User: The target is proteasome assembly chaperone 3 from Gastropoda.

Target sequence: MAASVDDTRSKFPVSTNQVAYEVNGIPSEIVVSQFTDKLFIVVTQYKKIGTVLQINKEVILDEMQQASTVYNIKVLLGKDEPLTHVIAKNLTSEINTNKQIILTVALKDSSPQTVKILKSLIKDCVC

Starting nanobody, numbered sequentially: QVQLQESGGGLVQAGGSLRLSCAASGSVSFFFRMGWYRQAPGKQRELVAAIRPSRRTKYANSVKGRFTISRDNAANTVYLQMNSLKPEDTAVYYCNVEAHRYYDDSEDYWGQGTQVTVSS

Predicted complex (target, then binder):
């Protein structure tokens, strides 16, 4: 048997996790690859890469010393619409990372219910 | 409501193997964590193995290397392959699933339990 590179490598350098799940009747796939400085996330309900986004999260303190997160979202490829940013923020909202996130999104169904499930599956693949 | 269909238990000689299965169904958004707990007479129920939709796993130290948990996301079914069974593995094995509903928090559901008996 030939030795294969698998997900048993340490947290350095690359680890890859994935899940395929039928979300509200639509086959959905999530792939997360973790690099030293970046987190690559693919979310697709098509067979192709969709919109590509760069997301940087910055935690800041307000006047009351309460932490809040600011999202810097840049569309690298695809249409840059307000909904694009909302979906990207929601999908990545539960990931606790200071790494730059590269997110690709190709959804047939962008309903809040579907985004909620996909968010949970993304978190599952990261943690 | 969630329904859990367990199968695969029974009597086996030490060193033998059994495969447990648990199929989950119901009106829920998805099943997140699925797994198995066991309880021997006079002891507390303990985690045996758990698996998430990404197929990431957790095992009790006492079963690592001997038991393998897997899941079929399309069928919402979890399996426990138990190899190299020992008399101390004798217990009632309970399927446990974490079900998420569209508008509610998650809730754990438990199977009725499947007896596994390992004779010397």
């Amino acid at each position: 048997m030939a030795a294969s590179v698998d997900d048993t490598r340490s947290k350095f350098p690359v680890s890859t996790n994935q899940v395929a799940y039928e979300v509200n009747g639509i086959p959905s796939e999530i792939v997360v690859s973790q690099f030293t400085d970046k987190l690559f996330i693919v979310v697709t309900q098509y067979k192709k890469i969709g919109t590509v986004l760069q997301i940087n999260k910055e935690v800041i303190l307000d006047e009351m010393q309460q932490a809040s997160t600011v999202y810097n979202i840049k569309v690298l490829l695809g249409k840059d619409e307000p909904l694009t940013h909302v979906i990207a923020k929601n999908l990545t909202s539960e990931i606790n990372t200071n790494k730059q996130i590269i997110l690709t999104v190709a959804l047939k169904d962008s309903s809040p219910q579907t985004v909620k499930i996909l968010k949970s599956l993304i978190k599952d693949c990261v943690c | 409501q969630v329904q859990l269909q367990e199968s695969g238990g029974g009597l086996v000689q030490a060193g033998g193997s059994l495969r447990l299965s648990c199929a989950a169904s119901g009106s829920v958004s998805f099943f997140f964590r699925m797994g198995w707990y066991r309880q021997a007479p006079g002891k507390q129920r303990e985690l045996v193995a758990a698996i998430r939709p990404s197929r990431r796993t957790k095992y009790a130290n006492s079963v690592k290397g001997r038991f393998t948990i897997s899941r079929d996301n399309a069928a919402n079914t979890v399996y426990l392959q138990m190899n190299s069974l020992k008399p101390e593995d004798t217990a009632v094995y309970y399927c446990n699933v974490e079900a998420h509903r569209y508008y509610d928090d998650s809730e754990d559901y438990w199977g009725q339990g499947t007896q596994v008996t390992v004779s010397s």

Model: All structures and binding outcomes here come from computed models of the complex, not from measurements.

User: What does the first trial, with binder edits Phe31Ile, Phe32Lys and Ser54Leu, do?

Model: Predicted affinity falls sharply against the starting design, our initial reference. There, the binder's Phe31 backbone hydrogen-bonds to target Tyr21, Phe32 rests against target Asp124, and Ser54 hydrogen-bonds to that same aspartate. The variant has no reliable pose, and no single edit can be blamed.

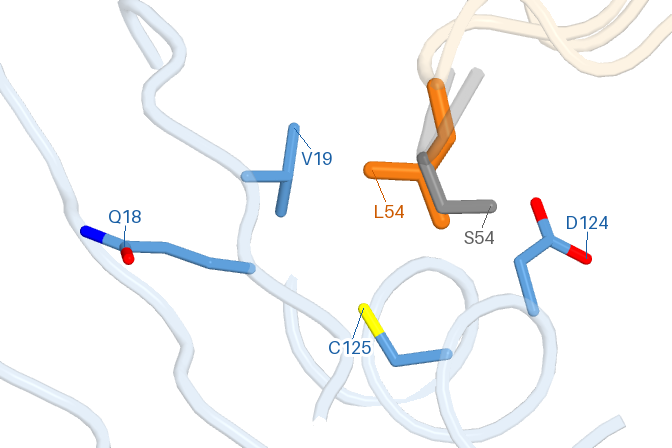
Ser54Leu is shown near target Gln18, Val19, Asp124 and Cys125, with the old side chain gray, the new one orange and target residues blue. These views use one predicted model apiece and draw its polar contacts as dashes; some don't hold up in repeat predictions, and the text doesn't count them.

User: What about Ser54Tyr alone?

Model: Computed binding goes down steeply. This CDR2 serine nestles against target Asp124 and Cys125, bonding to the aspartate through both backbone and side chain. Tyrosine yields no dependable pose, probably because its ring is too bulky and puts the hydroxyl out of reach.

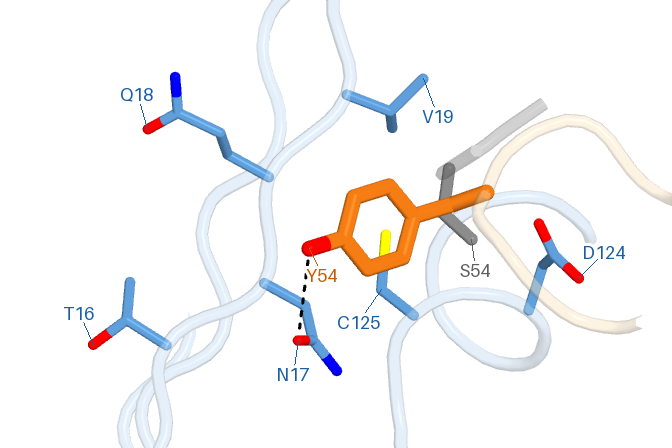
Ser54Tyr is shown with target residues including Asp124 and Cys125.

User: And Arg101Tyr, Tyr102Gly and Tyr103Asn in CDR3?

Model: Predicted affinity is about level, so the reference stays. Binder Tyr102 and Tyr103 give up hydrogen bonds to target Asn24, Gln113 and Lys116, and their replacements only graze that lysine. Position 101 makes little contact either way. These two tyrosines appear dispensable, though a new bond from binder Arg56 to the target Cys125 backbone may compensate.

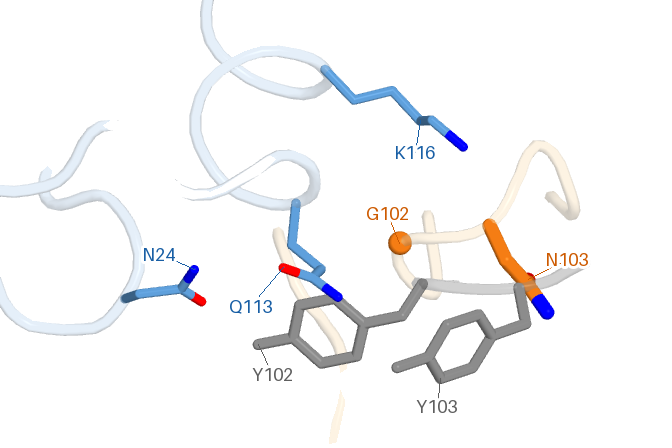
Tyr102Gly and Tyr103Asn are shown with target Asn24, Gln113 and Lys116.

User: How do Pro53Gly, Ser54Asn and Asp105Gly fare?

Model: They bring a large fall in predicted affinity, with no trustworthy pose. In the reference, binder Pro53 lies against target Leu121, while binder Asp105 has no stable contact. Disturbing the proline and its neighboring serine is the likelier cause.

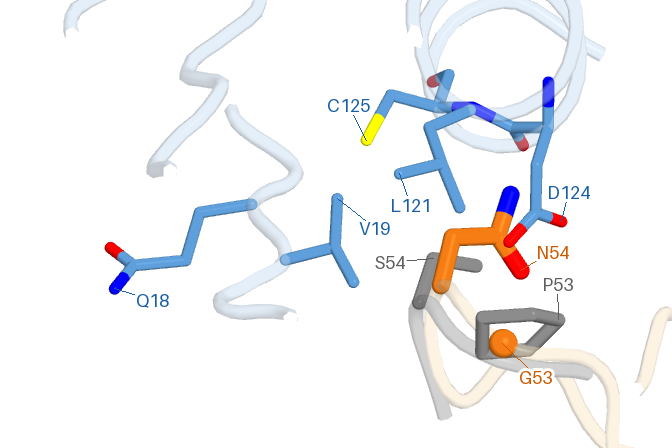
Ser54Asn and Pro53Gly are laid onto the reference pose near target Leu121, Asp124 and Cys125.

User: What happens with Arg56Lys?

Model: Predicted affinity rises, and this becomes the reference. The arginine hydrogen-bonds to target Asn17 and the backbone of target Cys127. Lysine gives up the first bond but reaches the backbones of target Asp124, Cys125 and Cys127. Its compact positive tip plausibly suits the carbonyl oxygens exposed at the end of the target's last helix.

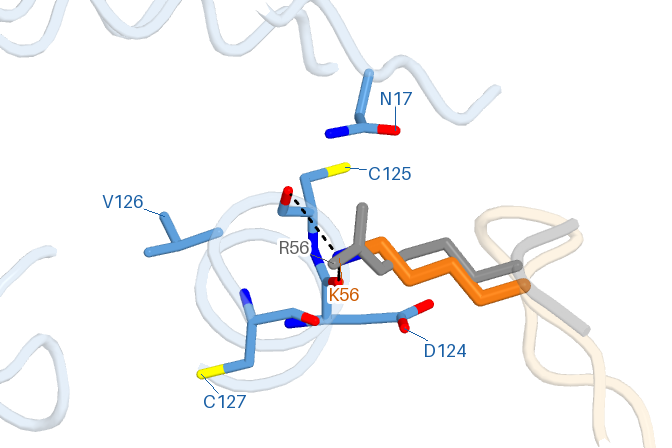
Arg56Lys is shown with target Asn17 and Asp124 through Cys127.

User: Next, Phe31Leu, Lys56Trp and Arg101Gly?

Model: Computed binding goes down. Tryptophan loses the lysine's backbone bonds and merely brushes target Cys127. Binder Arg52 and Asn76 also lose bonds, to target Cys127 and Tyr21 respectively. Binder Leu31 keeps the backbone bond to target Tyr21, and Gly101 gains one to target Lys116.

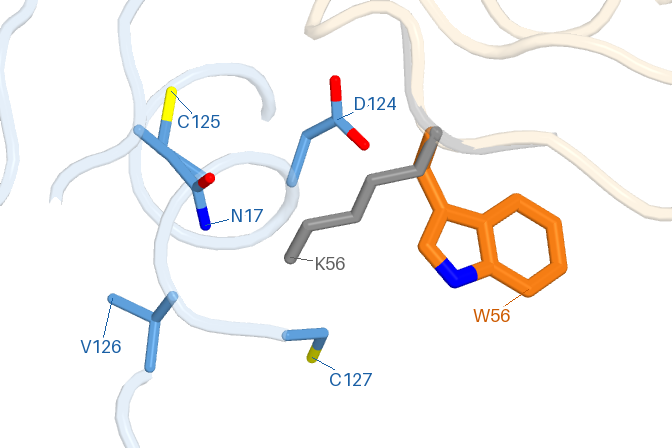
Lys56Trp is shown with target Asn17 and Asp124 through Cys127.

User: And Arg101Gly by itself?

Model: Predicted affinity hardly moves, and the edit is not kept. The arginine only skims target Lys116, and glycine makes no lasting contact here, so this edit is unlikely to explain the previous trial.

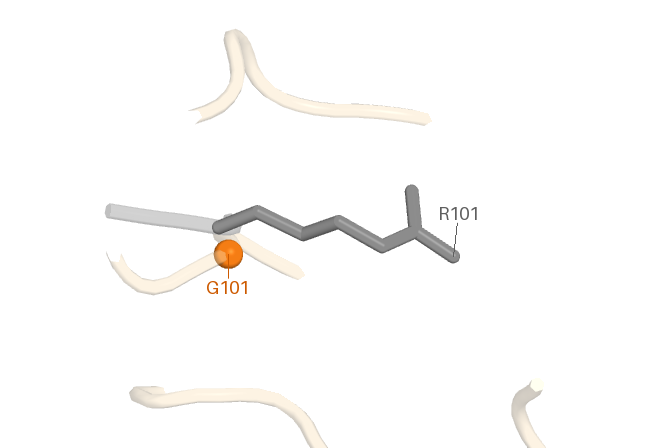
Arg101Gly is shown with no target residue near enough to draw.

User: And Lys56Trp by itself?

Model: Predicted affinity falls. The lysine's bonds again disappear, along with those from binder Arg52 to target Cys127 and binder Asn73 to target Ala20. A bulky, neutral ring seems a poor substitute for a charged amine among backbone oxygens.

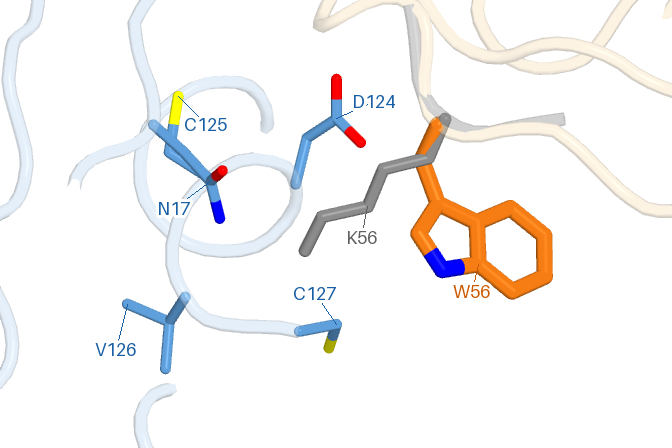
Lys56Trp is shown beside target Asn17, Asp124, Cys125, Val126 and Cys127.

User: What does Pro53Ala do?

Model: Computed binding goes down a long way. Proline sits against target Leu121, whereas alanine makes only glancing contact with target Val19, Leu121 and Asp124. Binder Asn73 also loses its bond to target Ala20. The ring probably both fills a hydrophobic spot and holds CDR2 in shape.

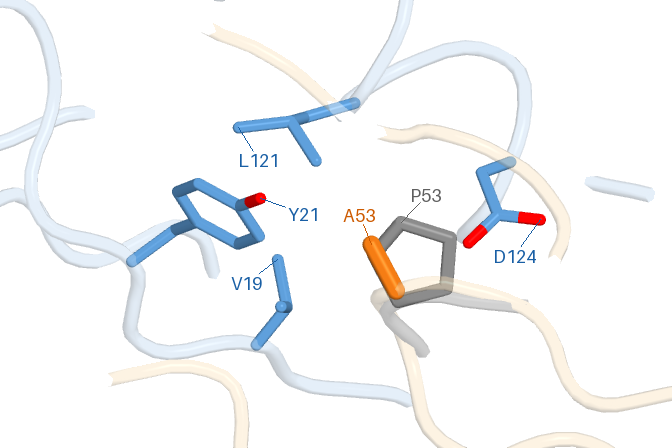
Pro53Ala is shown with target Val19, Tyr21, Leu121 and Asp124.

User: How about Arg33Pro, Arg55His and Lys56Arg?

Model: Predicted affinity falls heavily, and no convincing pose emerges. Neither binder Arg33 nor Arg55 consistently touches the target, while Lys56Arg undoes the earlier gain. Proline at 33 might distort the binder's backbone, but this trial cannot separate the causes.

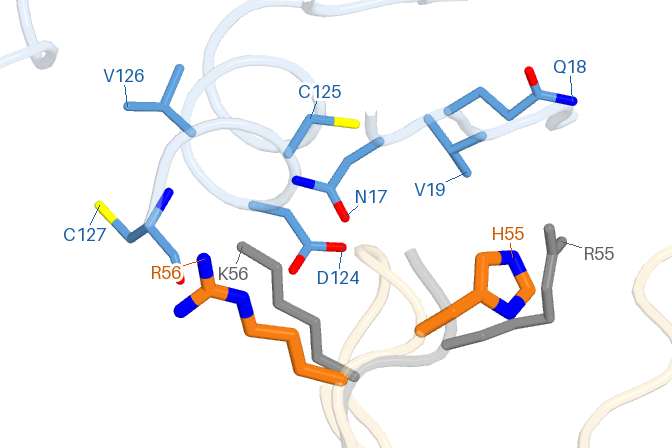
Lys56Arg and Arg55His are laid onto the reference pose near target Asn17 through Val19 and Asp124 through Cys127.

User: What of Ser29Arg, Phe30Tyr and Pro53Ala?

Model: Computed binding goes down. Binder position 29 loses its packing against target Ile117, while Tyr30 adds contact with target Val23 and hydrogen bonds to target Asn24. Binder Ala53 trades packing against target Leu121 for a backbone bond to target Asp124, which the binder's Ser54 side chain releases. The drop is smaller than with Pro53Ala alone, so the CDR1 edits together may partly compensate.

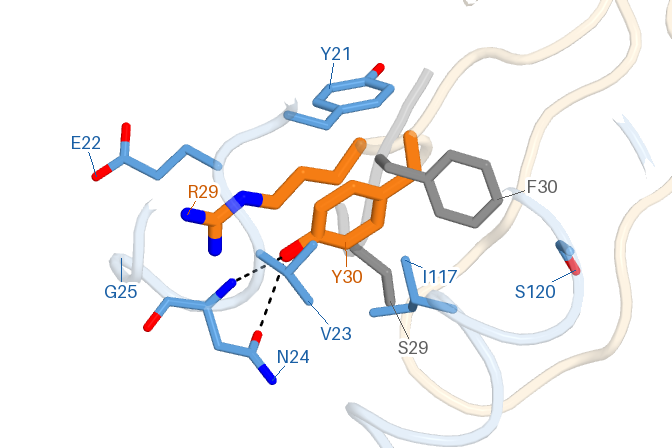
Phe30Tyr and Ser29Arg are shown with target residues including Tyr21, Val23, Asn24 and Ile117.

User: And Ser54Asn alone?

Model: Predicted affinity falls steeply. The serine's bonds to target Asp124 give way to a model with no settled pose. Since even a polar replacement fares badly, small size probably matters here alongside hydrogen bonding.

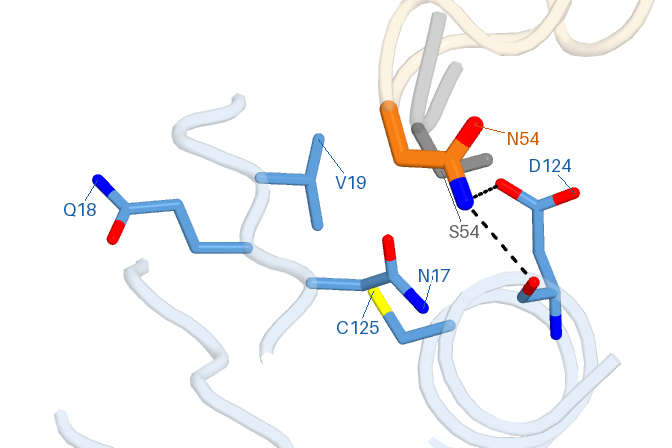
Ser54Asn is shown with target Asn17 through Val19, Asp124 and Cys125.

User: What does Phe32Tyr do?

Model: Computed binding is essentially unchanged, so phenylalanine stays. Either ring leans on target Asp124, and the added hydroxyl finds no partner on the target.

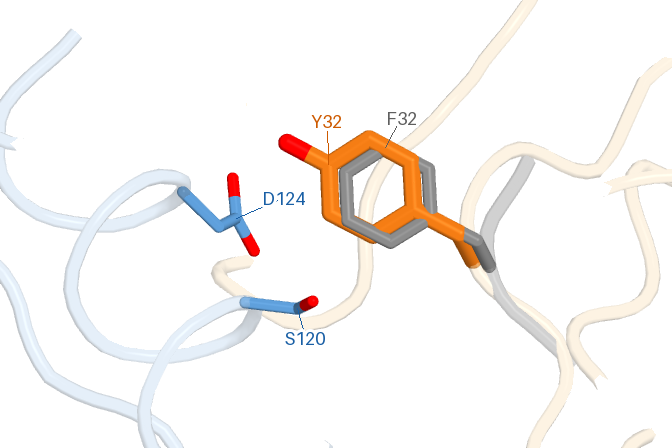
Phe32Tyr is shown with target Ser120 and Asp124.

User: Next, Arg33Pro, Lys56Arg and Tyr102Ser?

Model: Computed binding goes down sharply, with no reliable pose. The edits remove the binder's lysine at the helix end and a tyrosine contacting target Asn24, Gln113 and Lys116. Both trials pairing Arg33Pro with Lys56Arg lose their pose. The starting design docks with Arg56, which casts suspicion on the proline, though it is not tested alone.

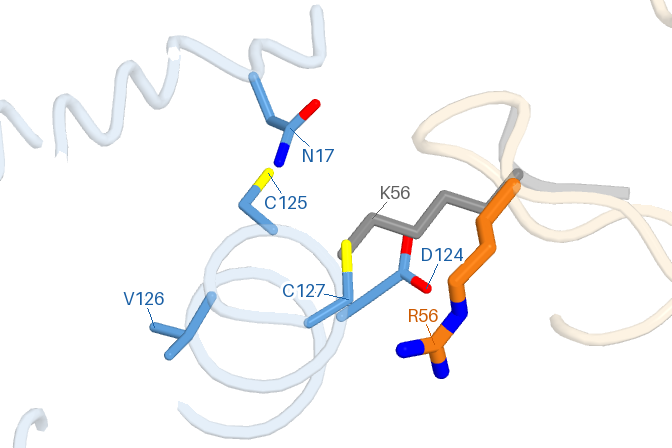
Lys56Arg is shown with target Asn17 and Asp124 through Cys127.

User: How does Pro53Arg fare?

Model: Predicted affinity falls far, and the binder cannot be placed with confidence. A long, charged side chain presumably suits the hydrophobic spot at target Leu121 poorly and, like alanine, lacks proline's backbone restraint.

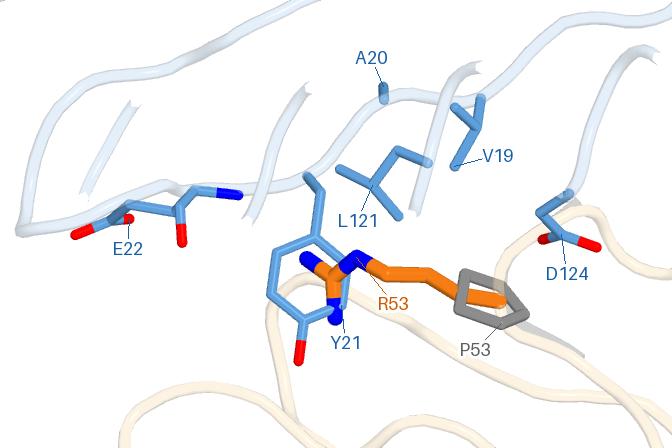
Pro53Arg is laid onto the reference pose near target Val19 through Glu22, Leu121 and Asp124.

User: What about Phe31Gln, Tyr102His and Tyr103Asn?

Model: Predicted affinity falls. Binder Gln31 keeps the backbone bond to target Tyr21, but the two CDR3 positions lose their bonds to target Asn24, Gln113 and Lys116. Binder Asp104 gains a salt bridge to that lysine. Meanwhile, binder Ser54 loses packing against target Asp124, and binder Asn76 loses its bond to target Tyr21.

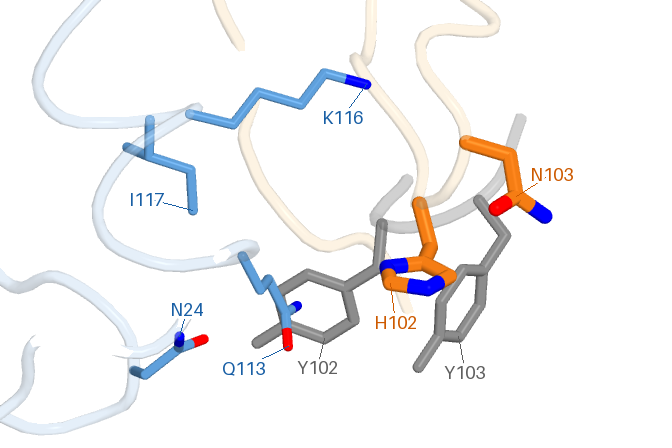
Tyr102His and Tyr103Asn are shown with target Asn24, Gln113, Lys116 and Ile117.

User: And Phe31Leu, Arg55Gly and Tyr102Asp?

Model: Computed binding goes up, making this the reference. Binder Leu31 retains the backbone bond to target Tyr21, and position 55 has no stable contact before or after. Binder Asp102 replaces the tyrosine's contacts with a hydrogen bond to target Gln113, while binder Asp104 forms a salt bridge to target Lys116. A more acidic loop may suit that lysine. However, the previous trial shows the same bridge and the same losses at binder Ser54 and Asn76, so contacts do not fully explain the gain, and no single edit earns the credit.

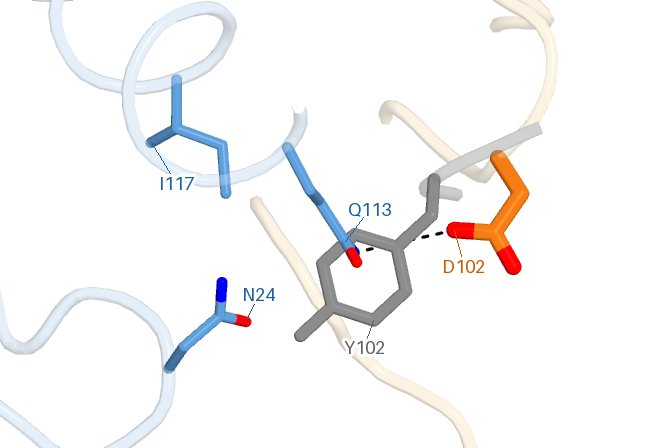
Tyr102Asp is shown with target Asn24, Gln113 and Ile117.

User: What do Lys56Arg, Glu98Arg and Asp104Ser do?

Model: Predicted affinity falls sharply. Binder Arg56 keeps the backbone bond to target Cys127 but loses those to target Asp124 and Cys125, and binder Arg52 loses its own bond to target Cys127. Serine at 104 gives up the salt bridge to target Lys116, while position 98 has no consistent contact either way. Weakening two polar sites at once may explain the drop.

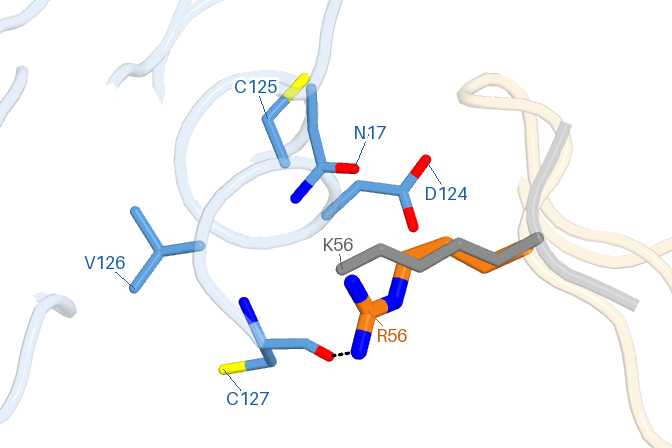
Lys56Arg is shown beside target Asn17, Asp124, Cys125, Val126 and Cys127.

User: Which design is best overall?

Model: It is the one carrying Phe31Leu, Arg55Gly, Arg56Lys and Tyr102Asp. Its predicted affinity is far above the starting design's, and its interface is modelled with moderate confidence.

Final sequence: QVQLQESGGGLVQAGGSLRLSCAASGSVSFLFRMGWYRQAPGKQRELVAAIRPSGKTKYANSVKGRFTISRDNAANTVYLQMNSLKPEDTAVYYCNVEAHRDYDDSEDYWGQGTQVTVSS

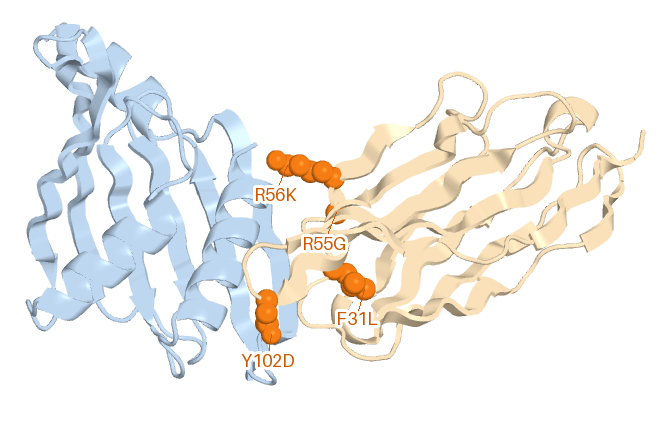
The final complex is shown with the target pale blue, the binder pale orange and side chains that differ from the start as orange spheres.

User: What does this target want from a binder?

Model: The predictions favor a closely fitted CDR2: a rigid Pro53 against target Tyr21 and Leu121, a small Ser54 bonding to target Asp124, and Lys56 meeting the backbone at the helix end. Binder Arg52 adds a salt bridge to target Asp124.

Nearby, binder Phe30 covers target Tyr21, Ile117, Ser120 and Leu121, and framework Asn73 bonds to the target Ala20 backbone. Binder position 31 bonds through its backbone and accommodates leucine, while 32 accepts phenylalanine or tyrosine. In CDR3, the favored design presents Asp102 to target Gln113 and Asp104 to target Lys116, though neither contribution is isolated.

The predictions argue against replacing binder Pro53, enlarging Ser54, or putting tryptophan or arginine at 56. More tentatively, they disfavor proline at 33 and stripping acidic residues from CDR3.